The target was the single-stranded DNA-binding protein of Glaesserella parasuis.

Target sequence: MSSLNEVRIIGYVGQDPELRSTPNGDLVCNFSVATSEEWTDKISGEKMKHTEWHRVVLFRGLAEVAKNFLRKGSQVFVSGKLKTNKWTDANGIERAIVQIQGDNLILLGGNQSREPVSIQPQNASDVPDSDIPF

Starting nanobody, numbered sequentially along the chain: QVQLVESGGGLVQAGGSLRLSCAASGFTSQYLVMYWYRQAPGKEREWVAAIDVNIGRLRYADSVKGRFTISRDNAKNTVYLQMNSLKPEDTAVYYCNVVNTVLTPSDRDYWGQGTQVTVSA

Predicted structure:
């Protein structure tokens, strides 16, 4: 049997990545990436923009690279797969979010310039980042 | 076949300098991050310096900023660690490490055998 699960994005990091350890001692790094689409509204003629926030998780060597080289506003290429992370919270409630588990990371830009991104990254999830186990 | 060979370790008095080299071969991508790590006896391994090979961006651990300098010779595919103002707490085995950031599922993490640096008081 075969299938394909693949995501590729180029975007801007929303906040400084945080490095953590899994219970098994593996390094893990989480951050958000903003991608944007622009278009002209056919009726009003106005320029429109939509920003989509992606949760990225990296492990082991890629996690350390991301922690050391990425900051808020860094431009990055990430490719990987969609993965649902599930856990039971402190109240016994089952939670799930979808993350991009990164398999490839390209650090973009020469000298790092700080591009303005939204003040807070926004994901469509109602789960705070601090409640996500990794 | 990827190979990493460190050299340049040794015994030096406090305040002295050493230059470590890591000769790298067998890589087919420029999407690499090259690290120097160190591990003192009984301590966890820690990174001290890193270079993003693609764009030349450098990073240092706080404990070595201003004393250590990482550099790369693209013609020889060799990474250097210039260690100045050495202290006894810099005594460790120093490892060259390469992270290949664009290979999947084998995001390969390559390590040299290490070179001993001993700083006497």

All structures and binding outcomes here were predicted by computer, and none was measured.

## Trial 1: Position 33

Changing V to I at position 33, in CDR1, left predicted binding about level, and valine was retained. Both side chains lay against the target's helical residues V65 and F69, so the extra carbon apparently added little.

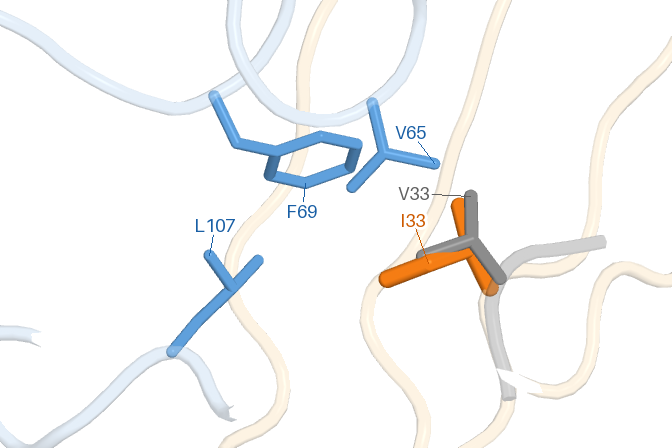
V to I at position 33, with the old side chain gray, the new one orange, and target V65, F69 and L107 blue. Each close-up shows one of several predicted models, with close polar atoms joined by dashes; the text follows the consensus of the predictions, so the two can differ.

## Trial 2: Position 102

With V to I at position 102, in CDR3, the design ranked about the same and was set aside. Isoleucine kept valine's contact with target I106 and also reached N104, without evident benefit.

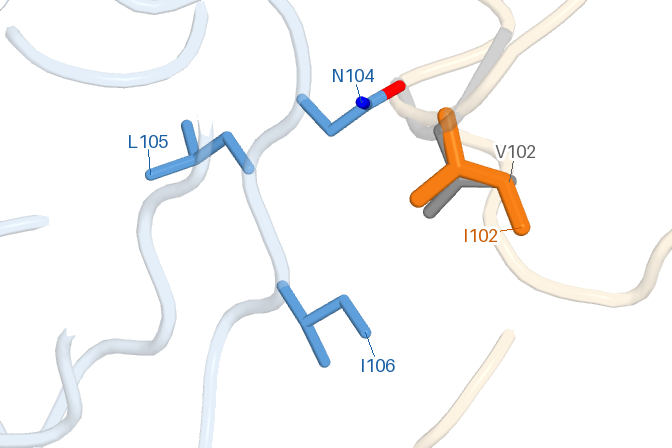
V to I at position 102, beside target N104, L105 and I106.

## Trial 3: Positions 52 and 57

Two CDR2 edits, D to K at position 52 and R to P at position 57, came out far behind in the prediction. Both original residues had touched target F69, with the aspartate also meeting L107 and the arginine hydrogen bonding to the G109 backbone. The variant could not be placed reliably. Lysine's length or proline's restricted backbone may have been responsible.

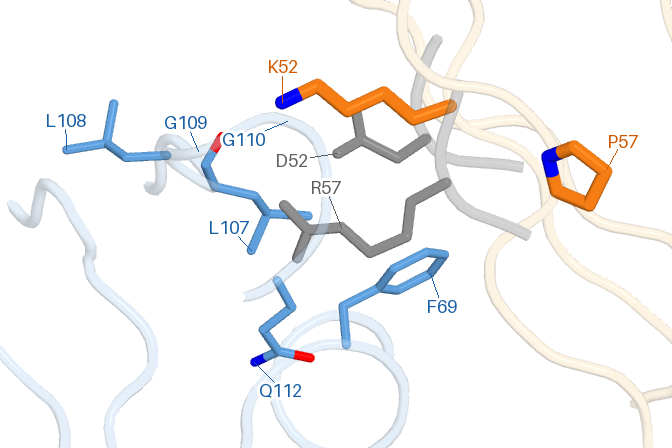
D to K at position 52 and R to P at position 57, overlaid on the earlier pose near target F69, L107 and G109.

## Trial 4: Positions 50 and 57

A variant with A to V at position 50 and R to L at position 57 was predicted to bind more weakly. The alanine and arginine had both rested against target F69, but the new binding geometry was uncertain. Branched valine may have crowded a space suited to alanine, although the trial did not separate the edits.

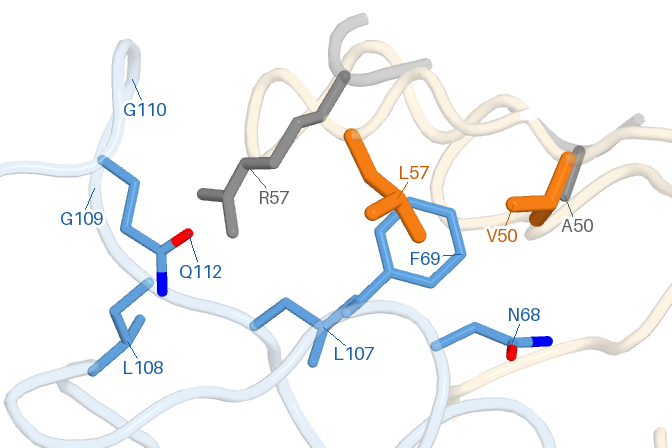
A to V at position 50 and R to L at position 57, overlaid on the earlier pose near target N68, F69 and G109.

## Trial 5: Position 35

The predicted effect of Y to I at position 35 was negative. Tyrosine had covered target V65 and hydrogen bonded to N68, whereas isoleucine only grazed N68. The shorter side chain seemed unable to span the gap to the helix, and new contacts from binder Y37 and R59 did not compensate.

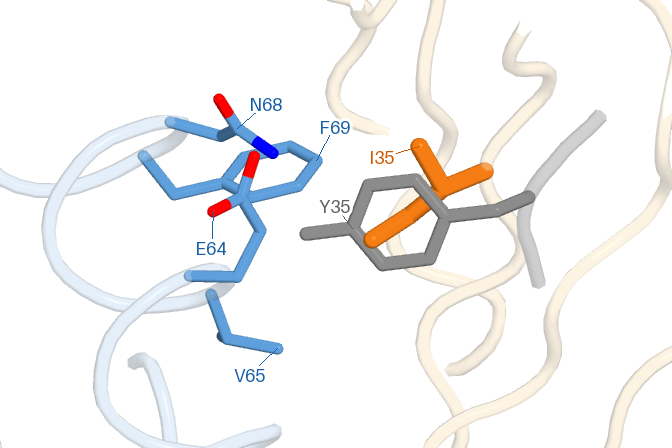
Y to I at position 35, facing target E64, V65, N68 and F69.

## Trial 6: Position 101

Changing T to V at position 101 made the design rank far worse. Threonine had nestled among target L62, V65 and L105, making two hydrogen bonds to the L105 backbone, one through its own backbone and one through its side chain. Valine is similar in size but has no hydroxyl, which suggested that the side-chain bond mattered. There was no dependable model of the new complex to confirm this.

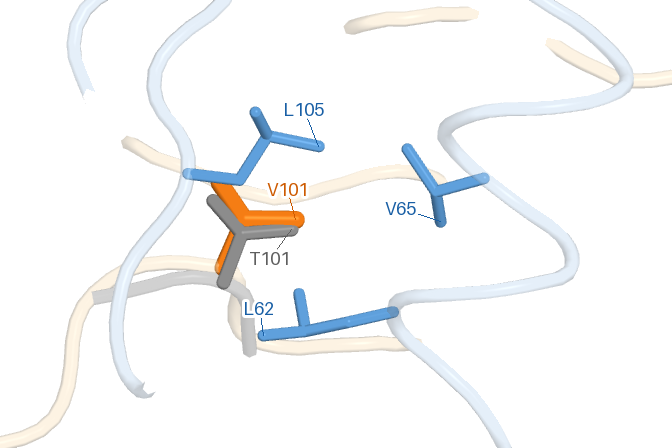
T to V at position 101, among target L62, V65 and L105.

## Trial 7: Position 101

With T to R at position 101, the nanobody was expected to be a much weaker binder, and its placement was unresolved. Arginine can donate hydrogen bonds, but its long, charged side chain probably suited neither the hydrophobic surroundings nor the short distance to the target's L105 backbone.

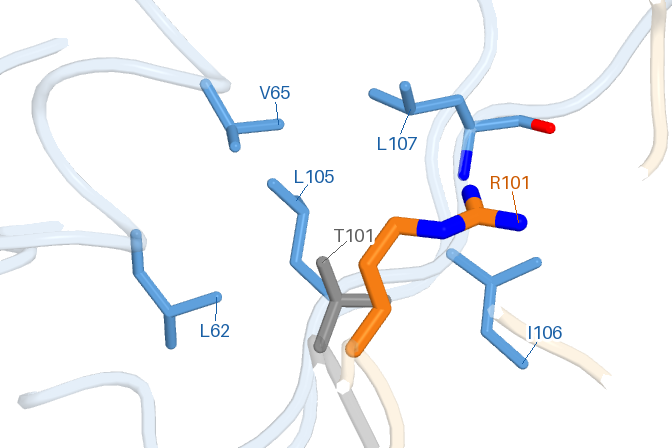
T to R at position 101, overlaid on the earlier pose near target L62, V65 and L105.

## Trial 8: Positions 57 and 107

Combining R to H at position 57 with D to F at position 107 had a neutral predicted effect, and neither edit was kept. Histidine touched target F69 and G109 without arginine's hydrogen bond to the G109 backbone, suggesting that this bond was dispensable. Binder position 107 made no lasting target contact in either form.

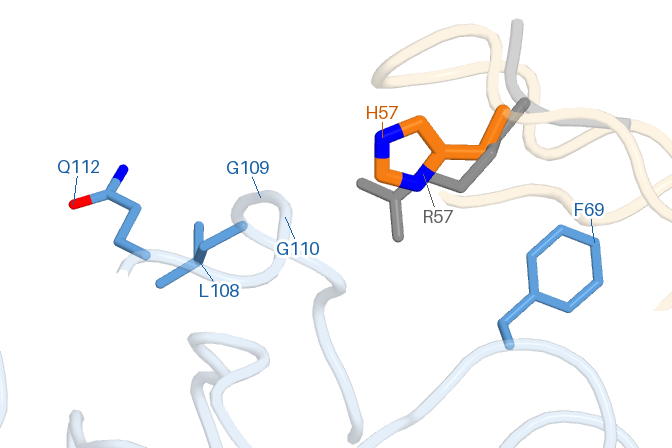
R to H at position 57, near target F69, G109 and G110.

## Trial 9: Positions 102 and 104

The pairing of V to Q at position 102 and T to R at position 104 ranked far worse and yielded no trustworthy arrangement of the complex. Valine had leaned on target I106, while threonine had no steady partner. Polar glutamine may have spoiled a hydrophobic contact, or arginine may have disturbed the loop.

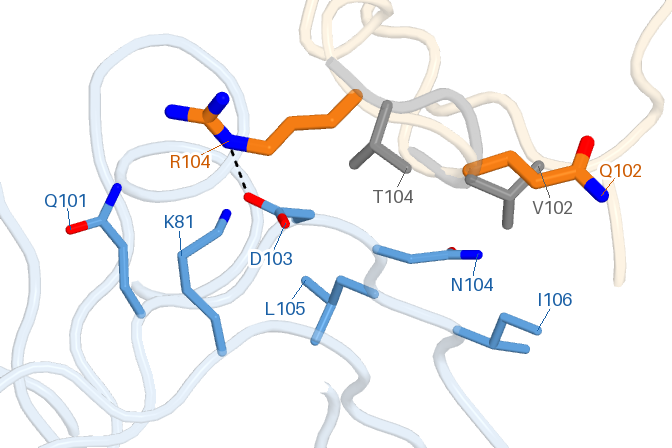
V to Q at position 102 and T to R at position 104, near target D103, N104 and I106.

## Trial 10: Position 50

After A to M at position 50, the design was predicted to bind much more weakly. Alanine's methyl group had sat against target F69, and the methionine variant could not be positioned with confidence. Together with the valine in trial 4, this pointed to a space too tight for larger side chains.

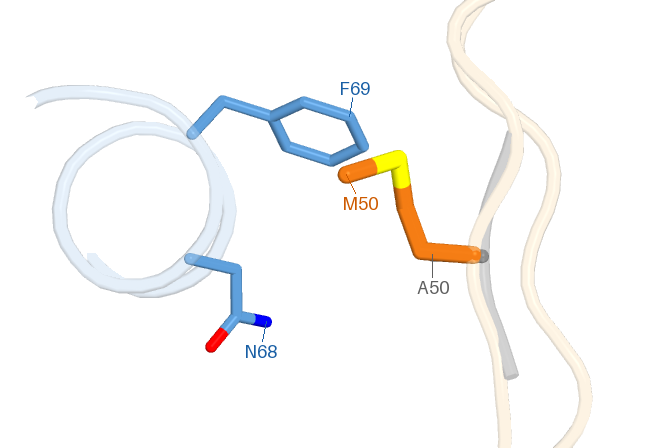
A to M at position 50, overlaid on the earlier pose near target N68 and F69.

## Trial 11: Positions 52 and 103

Making D to T at position 52 and L to R at position 103 left the ranking essentially unchanged, so the starting sequence remained the working design. Threonine preserved the contacts with target F69 and L107, suggesting that a negative charge was unnecessary. Binder position 103 still bonded to target N104 through its backbone.

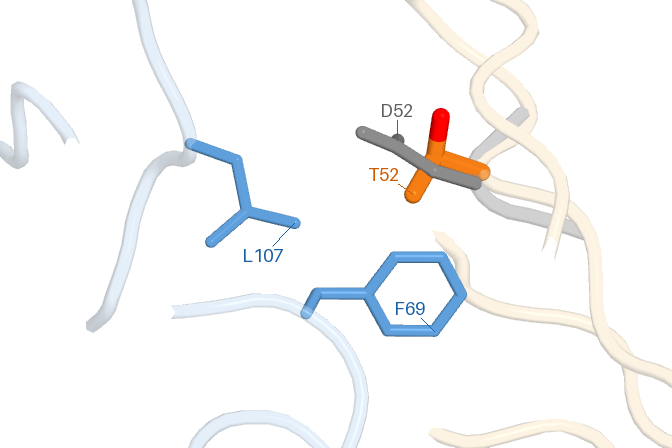
D to T at position 52, beside target F69 and L107.

## Trial 12: Positions 54 and 59

The predicted effect of N to L at position 54 with R to S at position 59 was strongly negative. Asparagine had only brushed target L107, but arginine had stretched across N68 and F69 and hydrogen bonded to the N68 backbone. Short serine plausibly gave up those contacts, although the paired edits and an uncertain structure left the cause open.

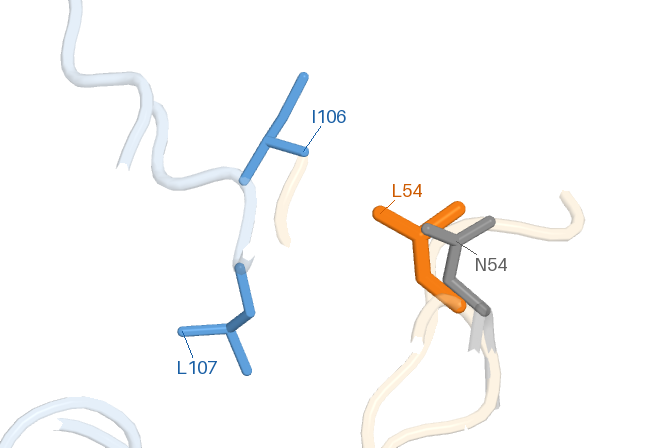
N to L at position 54, overlaid on the earlier pose near target I106 and L107.

## Trial 13: Position 103

The edit L to G at position 103 came out ahead in the prediction and entered the working design. The backbone hydrogen bond to target N104 was present before and after, so the contacts did not explain the gain. Glycine's conformational freedom may have let CDR3 settle more easily against the target strand.

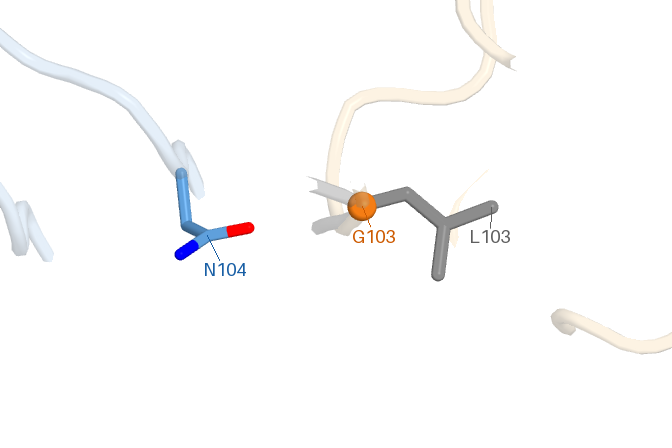
L to G at position 103, beside target N104.

## Trial 14: Position 35

With Y to W at position 35, the nanobody was predicted to bind more tightly, and the edit was carried forward. In the working design, tyrosine had touched target V65 and hydrogen bonded to N68 and the E64 backbone. Tryptophan instead spread across E64, V65, N68 and F69. Its broader ring system apparently outweighed the loss of both bonds, and of another from binder Y37 to target E64.

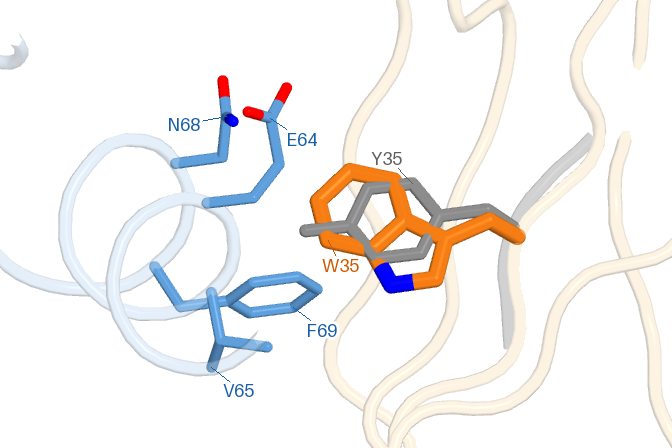
Y to W at position 35, facing target E64, V65, N68 and F69.

## Trial 15: Position 51

Changing I to M at position 51 made no clear difference to the prediction, and isoleucine stayed. Either residue only skimmed target F69. A hydrogen bond from binder R57 to the target's L108 backbone disappeared at no apparent cost.

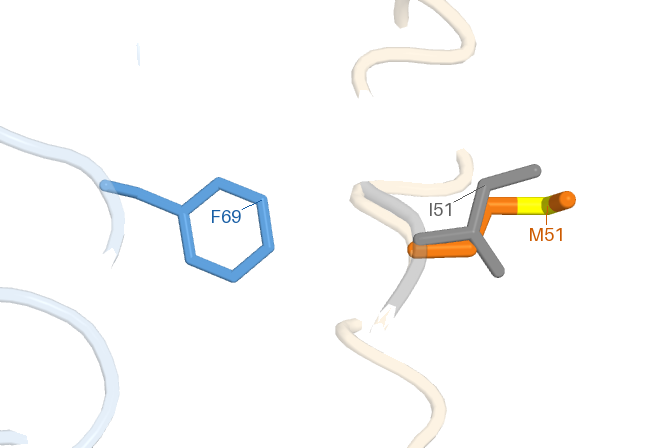
I to M at position 51, near target F69.

## Trial 16: Positions 52 and 99

The variant with D to N at position 52 and V to Y at position 99 ranked better and became the working design. Tyrosine kept valine's contacts with target G61 and V65, extended to L62 and hydrogen bonded to its backbone. Asparagine retained target F69 but let go of L107, which gained a contact with binder I55 and a backbone hydrogen bond with binder N54.

Some packing was lost, between binder T101 and target L105 and between binder R108 and target L62, as was the bond from binder R57 to target L108. Tyrosine's greater reach offered a plausible explanation for the gain, but neither edit was tested alone.

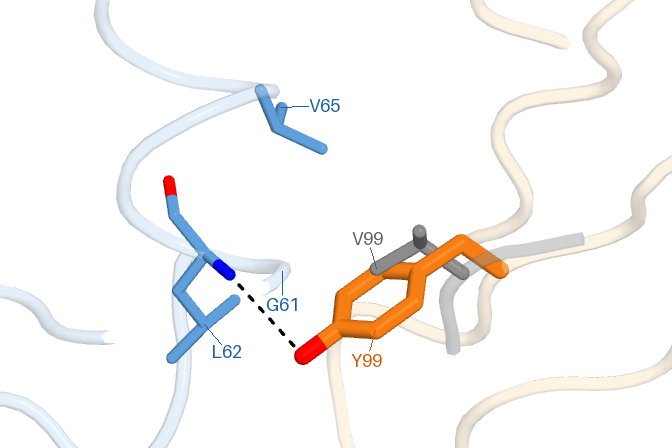
V to Y at position 99, beside target G61, L62 and V65.

## Trial 17: Position 57

On its own, R to L at position 57 ranked level with the working design and was not adopted. Leucine met target F69 as arginine had. This tolerance made valine at position 50 the likelier cause of the setback in trial 4, though the surrounding sequence had since changed.

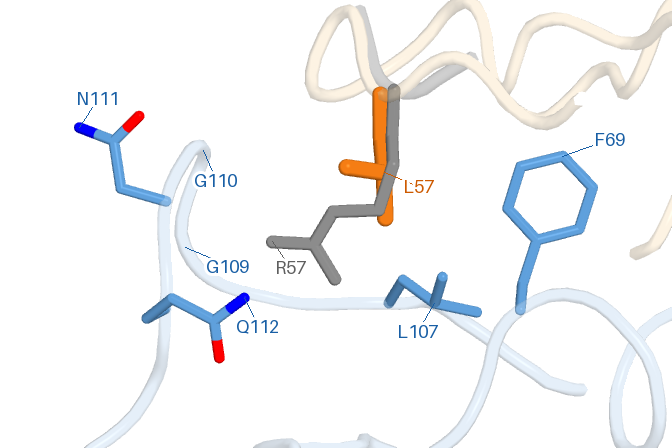
R to L at position 57, near target F69, L107 and G109.

## Trial 18: Positions 51 and 55

Predicted binding held steady with I to M at position 51 and I to V at position 55, and both edits were dropped. Methionine remained at the fringe of target F69, while the smaller valine still reached L107. Binder R59 lost its packing against target N68 without a noticeable penalty.

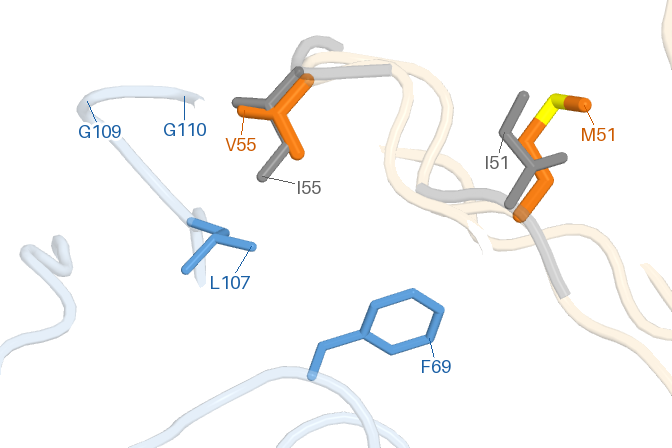
I to M at position 51 and I to V at position 55, near target F69 and L107.

## The final design and the target's preferences

The best design came from trial 16 and ranked far better than the start, with a confidently predicted interface. It carried Y to W at position 35, D to N at position 52, V to Y at position 99 and L to G at position 103.

Final sequence: QVQLVESGGGLVQAGGSLRLSCAASGFTSQYLVMWWYRQAPGKEREWVAAINVNIGRLRYADSVKGRFTISRDNAKNTVYLQMNSLKPEDTAVYYCNVYNTVGTPSDRDYWGQGTQVTVSA

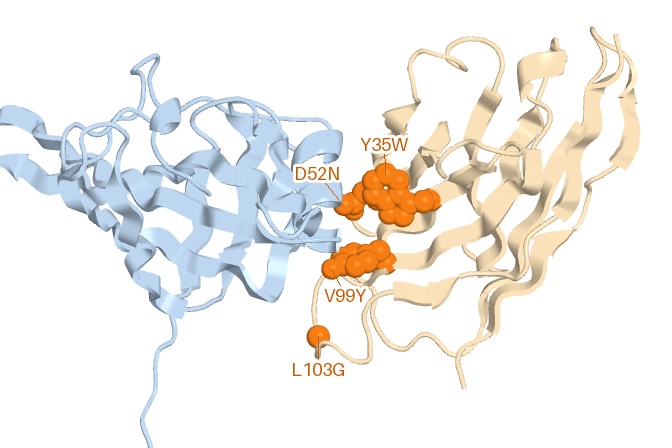
The final complex, with the target pale blue, the binder pale orange and the altered side chains as orange spheres.

The predictions favored broad aromatic coverage of the target's helical surface from G61 to F69. At binder position 35, tryptophan did better than tyrosine and isoleucine did worse, while tyrosine at 99 was favored in company with asparagine at 52. Around target F69, the preferred binder had a small alanine at 50, valine or isoleucine at 33 and, less certainly, a long arginine at 59. Position 57 accepted arginine, histidine or leucine.

Along the target strand from D103 to L107, the predictions favored threonine at binder position 101 for its bonds to the target backbone, a branched hydrophobic residue at 102 and glycine at 103. They argued against enlarging position 50, shortening 35 or replacing the threonine at 101. Three combinations were also strongly disfavored, though only tested as pairs: lysine at 52 with proline at 57, glutamine at 102 with arginine at 104, and leucine at 54 with serine at 59.